User: A glutamine flanked by acidic loop residues marks the binding site on this target, a DUF3828 domain-containing protein from Pseudomonas.

The target sequence is: MADASASAQQTTQSFYSWYLKRLSDDKVPLNDNPQQMQQYVTQSLIKSIDKQAKSEDGLDEDYFIKSQDYDDSWLTHIQVTETATKGASAQENVVLGTTQDNSQVLNVTLSKDKDGWKITGVEIVPTEQ

The starting minibinder is: MSVEELLERFKREMKGVKRRERFPFYQYVRIQARRYFRAQGEMGKFQEFRRLKLEAYQEYLAQ

How do they meet?

Model: Every structure and outcome here is a computational prediction, and none comes from an assay. The glutamine is target Q68, touched by binder F23, Y26, Y57 and Q58. Around it, binder R19, R30 and R34 in helix 2 and R50 in helix 3 form salt bridges with target aspartates. Each variant is made from and compared with the template, the best design so far.

User: What does R50K+L54F do?

Model: It is predicted to weaken binding greatly. Lysine keeps arginine's salt bridge to target D72 and hydrogen bond to the Y70 backbone, but only rests against D69, losing that salt bridge. Nearby in helix 3, phenylalanine packs against target Q68, which leucine only grazes. Either mutation could be responsible.

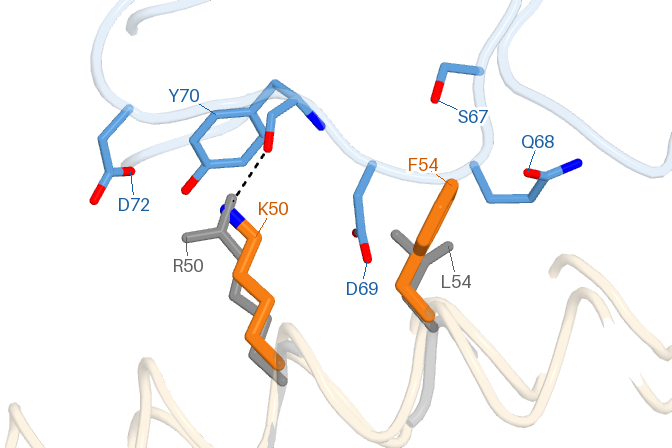
R50K+L54F is shown by target Q68, D69, Y70 and D72, with old side chains gray, new ones orange and target residues blue. Only one of the repeated predictions is pictured each time, with dashes for its possible hydrogen bonds; the description keeps to bonds found in a majority of the models.

User: And R19E?

Model: Predicted affinity is lower. The salt bridge to target D60 disappears, and the glutamate lies close to target D57. Repulsion from this acidic loop probably adds to the cost.

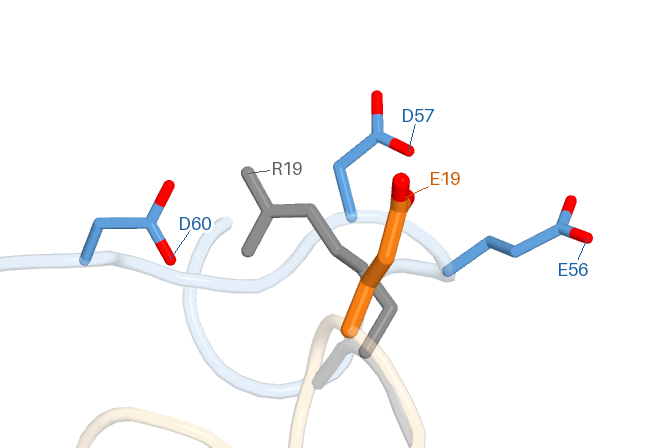
R19E is shown with target E56, D57 and D60.

User: How does R34M fare?

Model: It is predicted to be very damaging. Methionine lies against target S24 and D26 but cannot replace arginine's salt bridge to D26 or hydrogen bond to Y70. Binder R30 also loses its bridge to D26, while R38 gains one. Nonpolar contact alone seems insufficient at position 34.

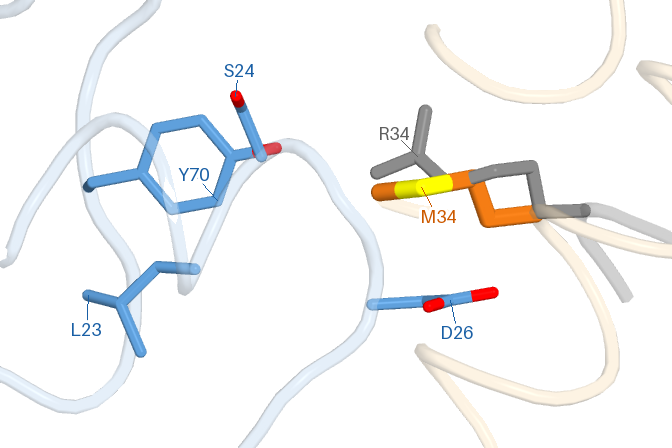
R34M appears beside target L23, S24, D26 and Y70.

User: What about R20Y+L61H?

Model: The pair is predicted to weaken binding. In helix 2, arginine's hydrogen bond to the target K54 backbone gives way to a tyrosine that skims target A53 and S55 through G58. In helix 3, histidine hydrogen-bonds to target D60, where leucine packs. The lost backbone bond may outweigh the new bond, but neither mutation is isolated.

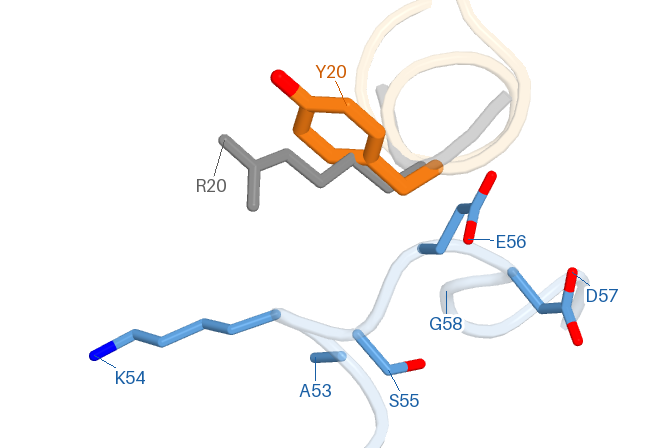
R20Y is shown along target residues A53 through G58.

User: What happens with R19K+Q58E?

Model: Predicted affinity is much lower. Lysine stays against target D57 and forms a salt bridge there instead of with D60. In helix 3, glutamate loses glutamine's hydrogen bond to target Q68. That loss, with extra negative charge near an acidic surface, is plausibly costly, though the lysine may contribute.

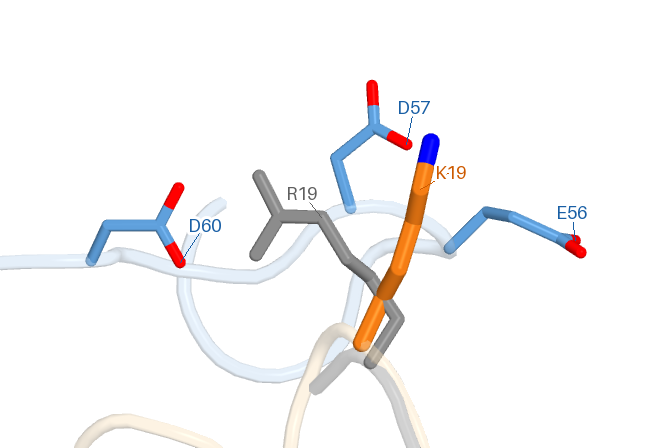
R19K appears with target E56, D57 and D60.

User: And F23M+L61R?

Model: This variant is predicted to be very harmful. Phenylalanine nestles against target D60, E61, D62 and Q68, whereas methionine finds no lasting contact. Arginine trades leucine's packing on target D60 for a salt bridge to E61 and a hydrogen bond to the K66 backbone. The binder shifts, and its Q58 loses target Q68. The ring may help seat the binder, although the new arginine could also pull it aside.

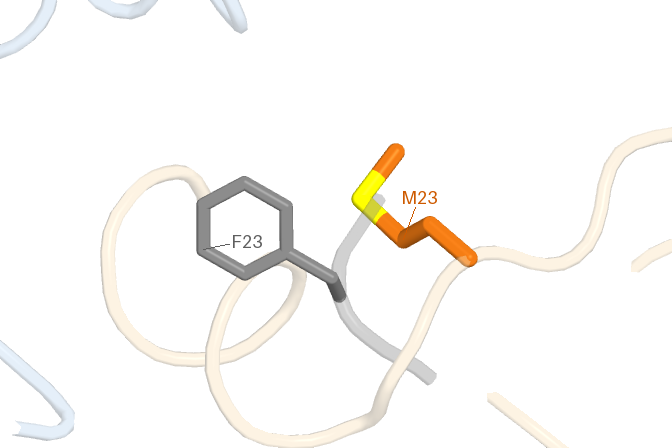
F23M is shown with the old binder laid onto the new pose and no target residue close enough to draw.

User: What does Y28S+R34K do?

Model: It is predicted to be tolerated, with no clear gain, so the template stays. Binder position 28, in helix 2, has no steady contact either way. Lysine preserves the packing and salt bridge with target D26, and hydrogen-bonds to the S24 backbone instead of Y70. Keeping a polar link to D26 may be what separates it from methionine.

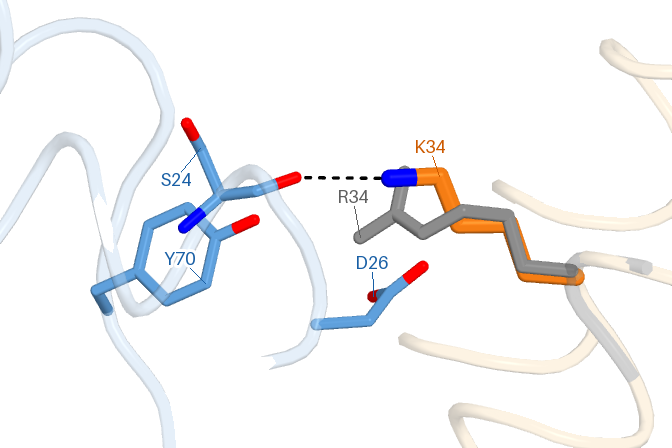
R34K is shown beside target S24, D26 and Y70.

User: How about L54W+Y57L?

Model: It is predicted to weaken binding severely. In the template, binder L54 brushes target Q68 and Y57 packs against it. The variant cannot be placed reliably on the target, so its contacts offer no explanation.

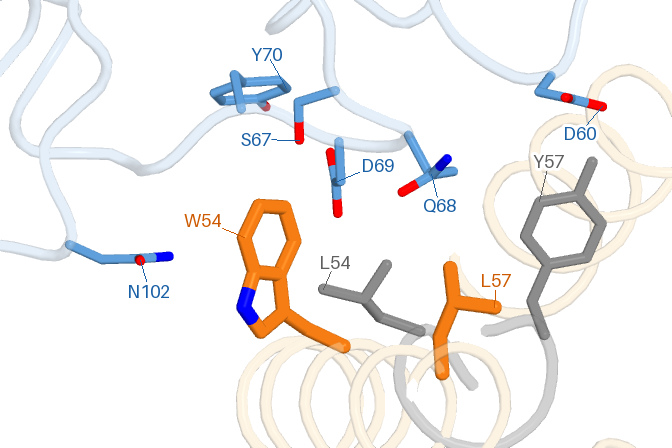
L54W+Y57L is shown with target D60, S67, Q68, D69, Y70 and N102.

User: And R34E+L54P?

Model: Predicted affinity is far lower, and the binding arrangement is again uncertain. Glutamate reverses the charge that pairs with target D26, while proline could disrupt helix 3 near target Q68. Either is a plausible cause.

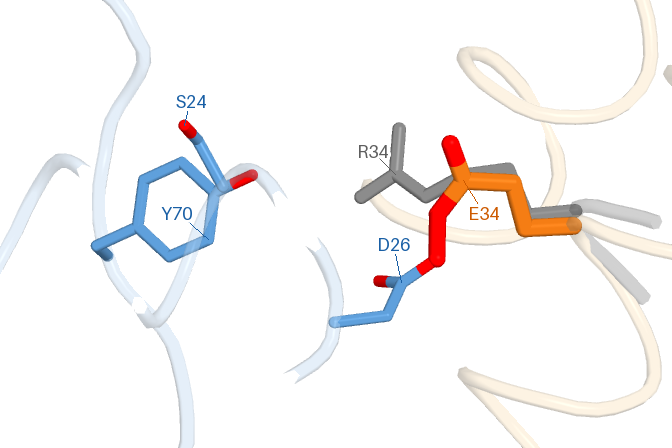
R34E appears with target S24, D26 and Y70.

User: What does Y57D do alone?

Model: It is predicted to be highly damaging. Aspartate hardly reaches target Q68, against which tyrosine packs. Binder Q58 also loses its hydrogen bond to Q68, and binder L61 leaves target D60. Despite new bonds to Q68 from binder R30 and K53, a short acid apparently cannot hold this end of helix 3 in place.

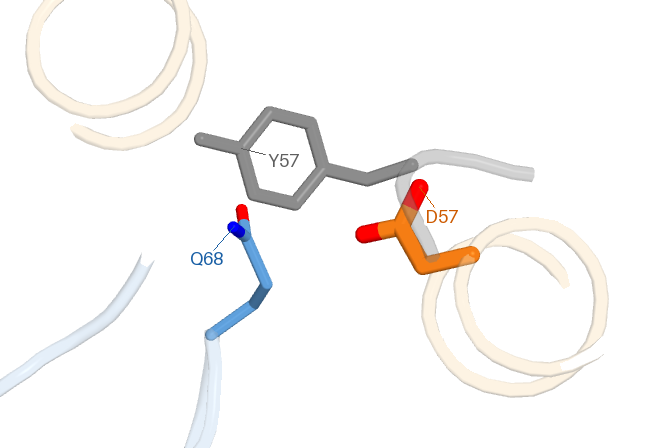
Y57D is shown by target Q68, with the old binder laid onto the new pose.

User: What about R50H?

Model: A large drop in affinity is predicted. Histidine rests against target D69, giving up arginine's salt bridges to D69 and D72 and its contacts with Y70. Being shorter and mostly uncharged probably makes it a poor substitute in this template.

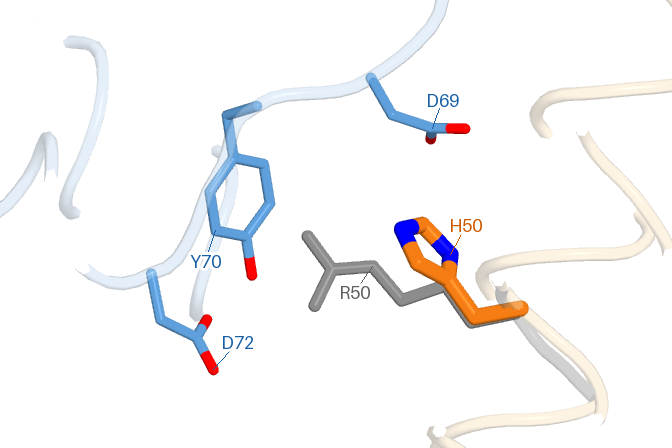
R50H is shown with target D69, Y70 and D72.

User: And R34H?

Model: It is predicted to strengthen binding, and this variant becomes the template. Histidine still packs against target D26, with a hydrogen bond replacing the salt bridge, while the bond to target Y70 goes. The variants at this position suggest that D26 favors a hydrogen-bond donor, which need not be charged. The contacts do not explain why histidine surpasses arginine.

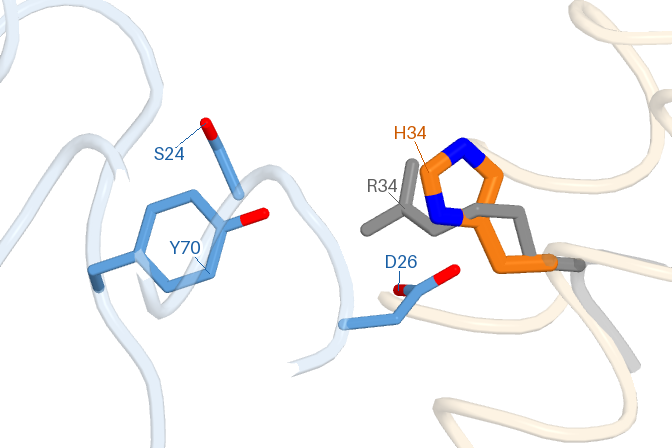
R34H appears beside target S24, D26 and Y70.

User: How does R38E+L61Y compare with that template?

Model: Predicted affinity is essentially unchanged, and the mutations are not kept. Binder R38, in helix 2, forms a salt bridge with target D26 in this template, and glutamate loses it. Tyrosine only brushes target D60, where leucine packs. Neither contact appears essential.

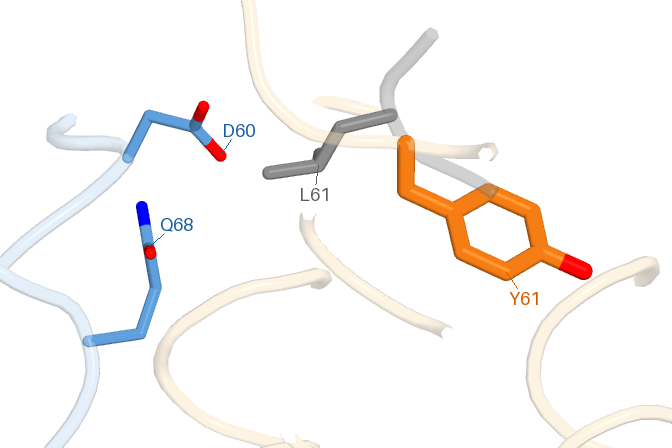
L61Y is shown with target D60 and Q68.

User: What does E55Q do?

Model: It is predicted to be harmless, without improving on the template. Neither side chain at this helix 3 position holds onto the target. Binder R22 gains a salt bridge to target D60, with no evident benefit.

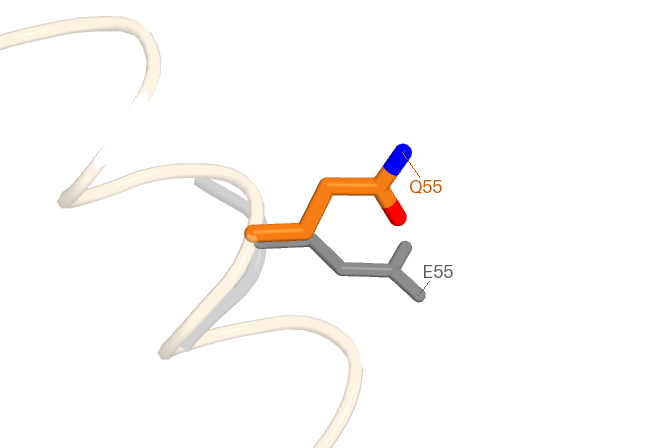
E55Q is shown with no target residue near enough to draw.

User: And R38E+R50T?

Model: The pair is predicted to be tolerated, leaving affinity similar and the template unchanged. Both positions let go of the target: 38 loses D26, and 50 loses D69, Y70 and D72. Binder R30 also loses its bridge to D69, but binder Y26 gains packing and a hydrogen bond there. Y26 gains the same contacts with R50H, so they cannot by themselves explain the contrast. The need for R50 may depend on the surrounding sequence or on its replacement.

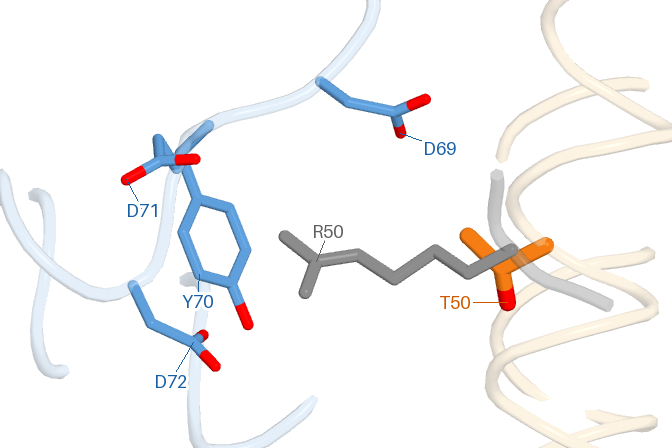
R50T appears with target D69, Y70, D71 and D72.

User: What happens with R35Q+Y60R?

Model: It is predicted to be advantageous, and both mutations join the template. Binder position 35, in helix 2, only grazes target D26 before and after, and position 60, in helix 3, has no lasting contact. Binder R30 gains a hydrogen bond to the target L23 backbone and packing against Y70. The benefit may be indirect and cannot be assigned to either mutation.

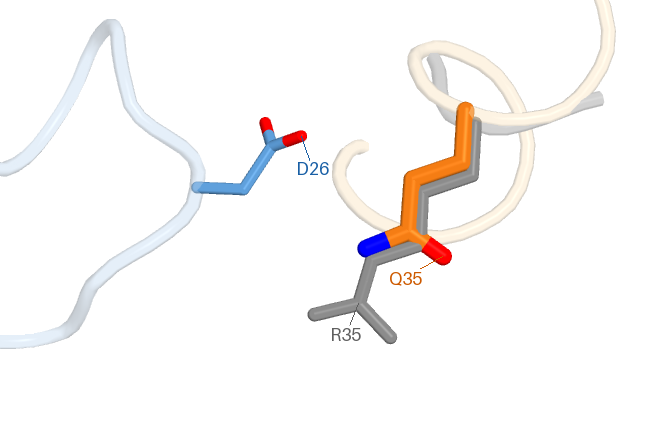
R35Q is shown near target D26.

User: How about F23L+Q58F?

Model: It is predicted to weaken binding sharply. The binder shifts, and leucine merely skims target V28 and N31, away from the D60, E61, D62 and Q68 patch that F23 covers. Phenylalanine at 58 loses the hydrogen bond to target Q68. Both variants replacing F23 move the binder, suggesting that the ring is an anchor, though each carries a second mutation.

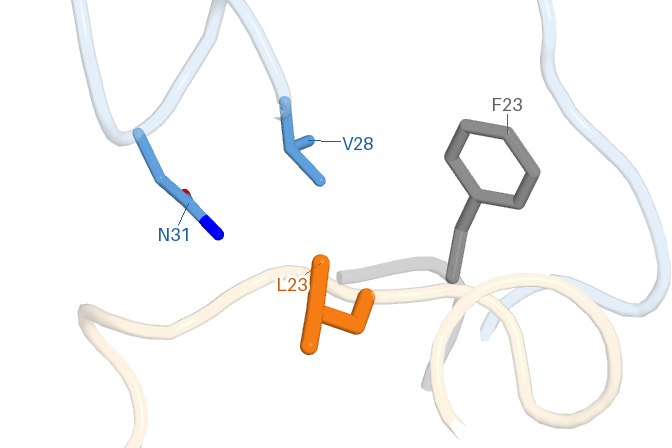
F23L is shown by target V28 and N31, with the old binder laid onto the new pose.

User: And K45D+K53L?

Model: Predicted affinity is higher, so both are carried forward. Neither helix 3 position steadily touches the target, before or after. Elsewhere, binder Q27 gains packing on target V28, binder R30 moves from target L23 and Y70 toward D69 and the Q68 backbone, and binder Q47 loses a hydrogen bond to target D72. The helices may settle differently, but no direct contact explains the gain.

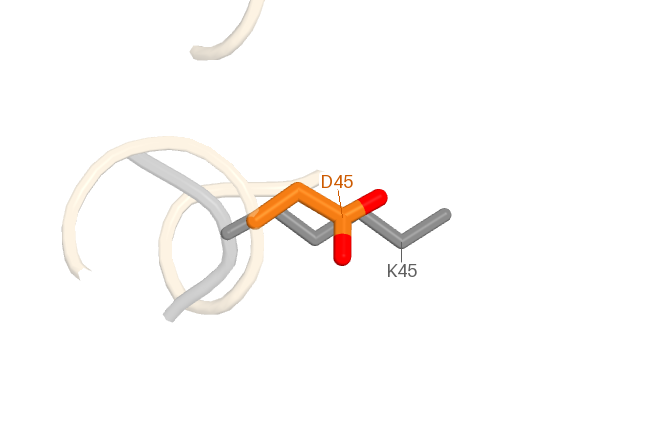
K45D is shown with no target residue within drawing range.

User: What does L61M do?

Model: It is predicted to be harmless but no better, so the template stands. Methionine packs against target D60 as leucine does, a reasonable match for two nonpolar side chains of similar size. Binder R19 switches its salt bridge from target D57 to D60.

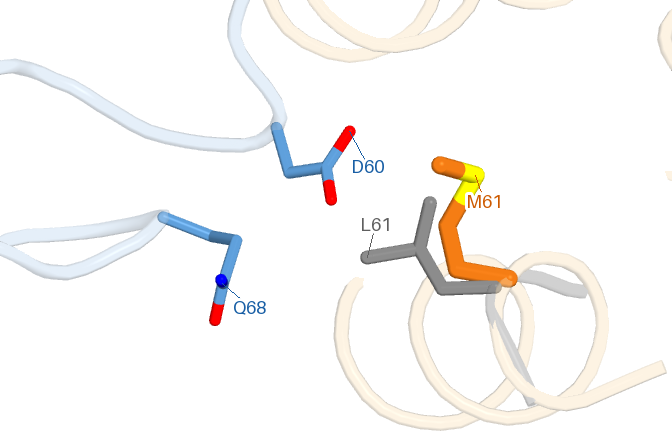
L61M appears beside target D60 and Q68.

User: Which design is best overall?

Model: It carries R34H+R35Q+K45D+K53L+Y60R. Its predicted affinity is much higher than the starting design's, and its interface is modelled with confidence.

Its sequence is: MSVEELLERFKREMKGVKRRERFPFYQYVRIQAHQYFRAQGEMGDFQEFRRLLLEAYQERLAQ

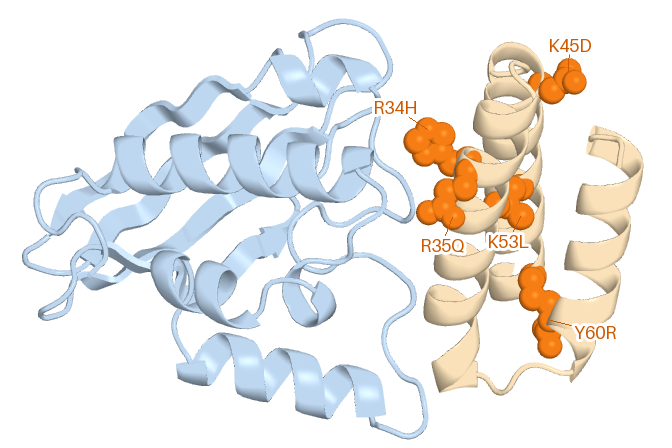
The whole final complex is shown with the target pale blue, the binder pale orange and side chains that differ from the start as orange spheres.

User: What does this target want from a binder?

Model: The predictions favor aromatic packing around target Q68, surrounded by polar partners for the acidic loops. At the center, that means binder F23 against target D60 through D62 and Q68, with binder Y57 against Q68 and a neutral Q58 hydrogen-bonding to it. Of these, only Y57 is tested by a lone mutation.

Around them, the predictions favor a positive side chain at binder 19, near target D57 and D60, and a hydrogen-bond donor at binder 34 for target D26, with histidine the best tried. Binder R50 suits target D69 and D72, although one threonine variant manages without it. Binder positions 38, 55 and 61 allow some variation, and mutations outside the direct contacts can help for unclear reasons.

The predictions argue against acids at binder 19 or 57, methionine at 34 and histidine at 50. With less certainty, because the mutations come in pairs, they also argue against an acid at 34, bulky rings or proline at 54, and replacing F23 or Q58.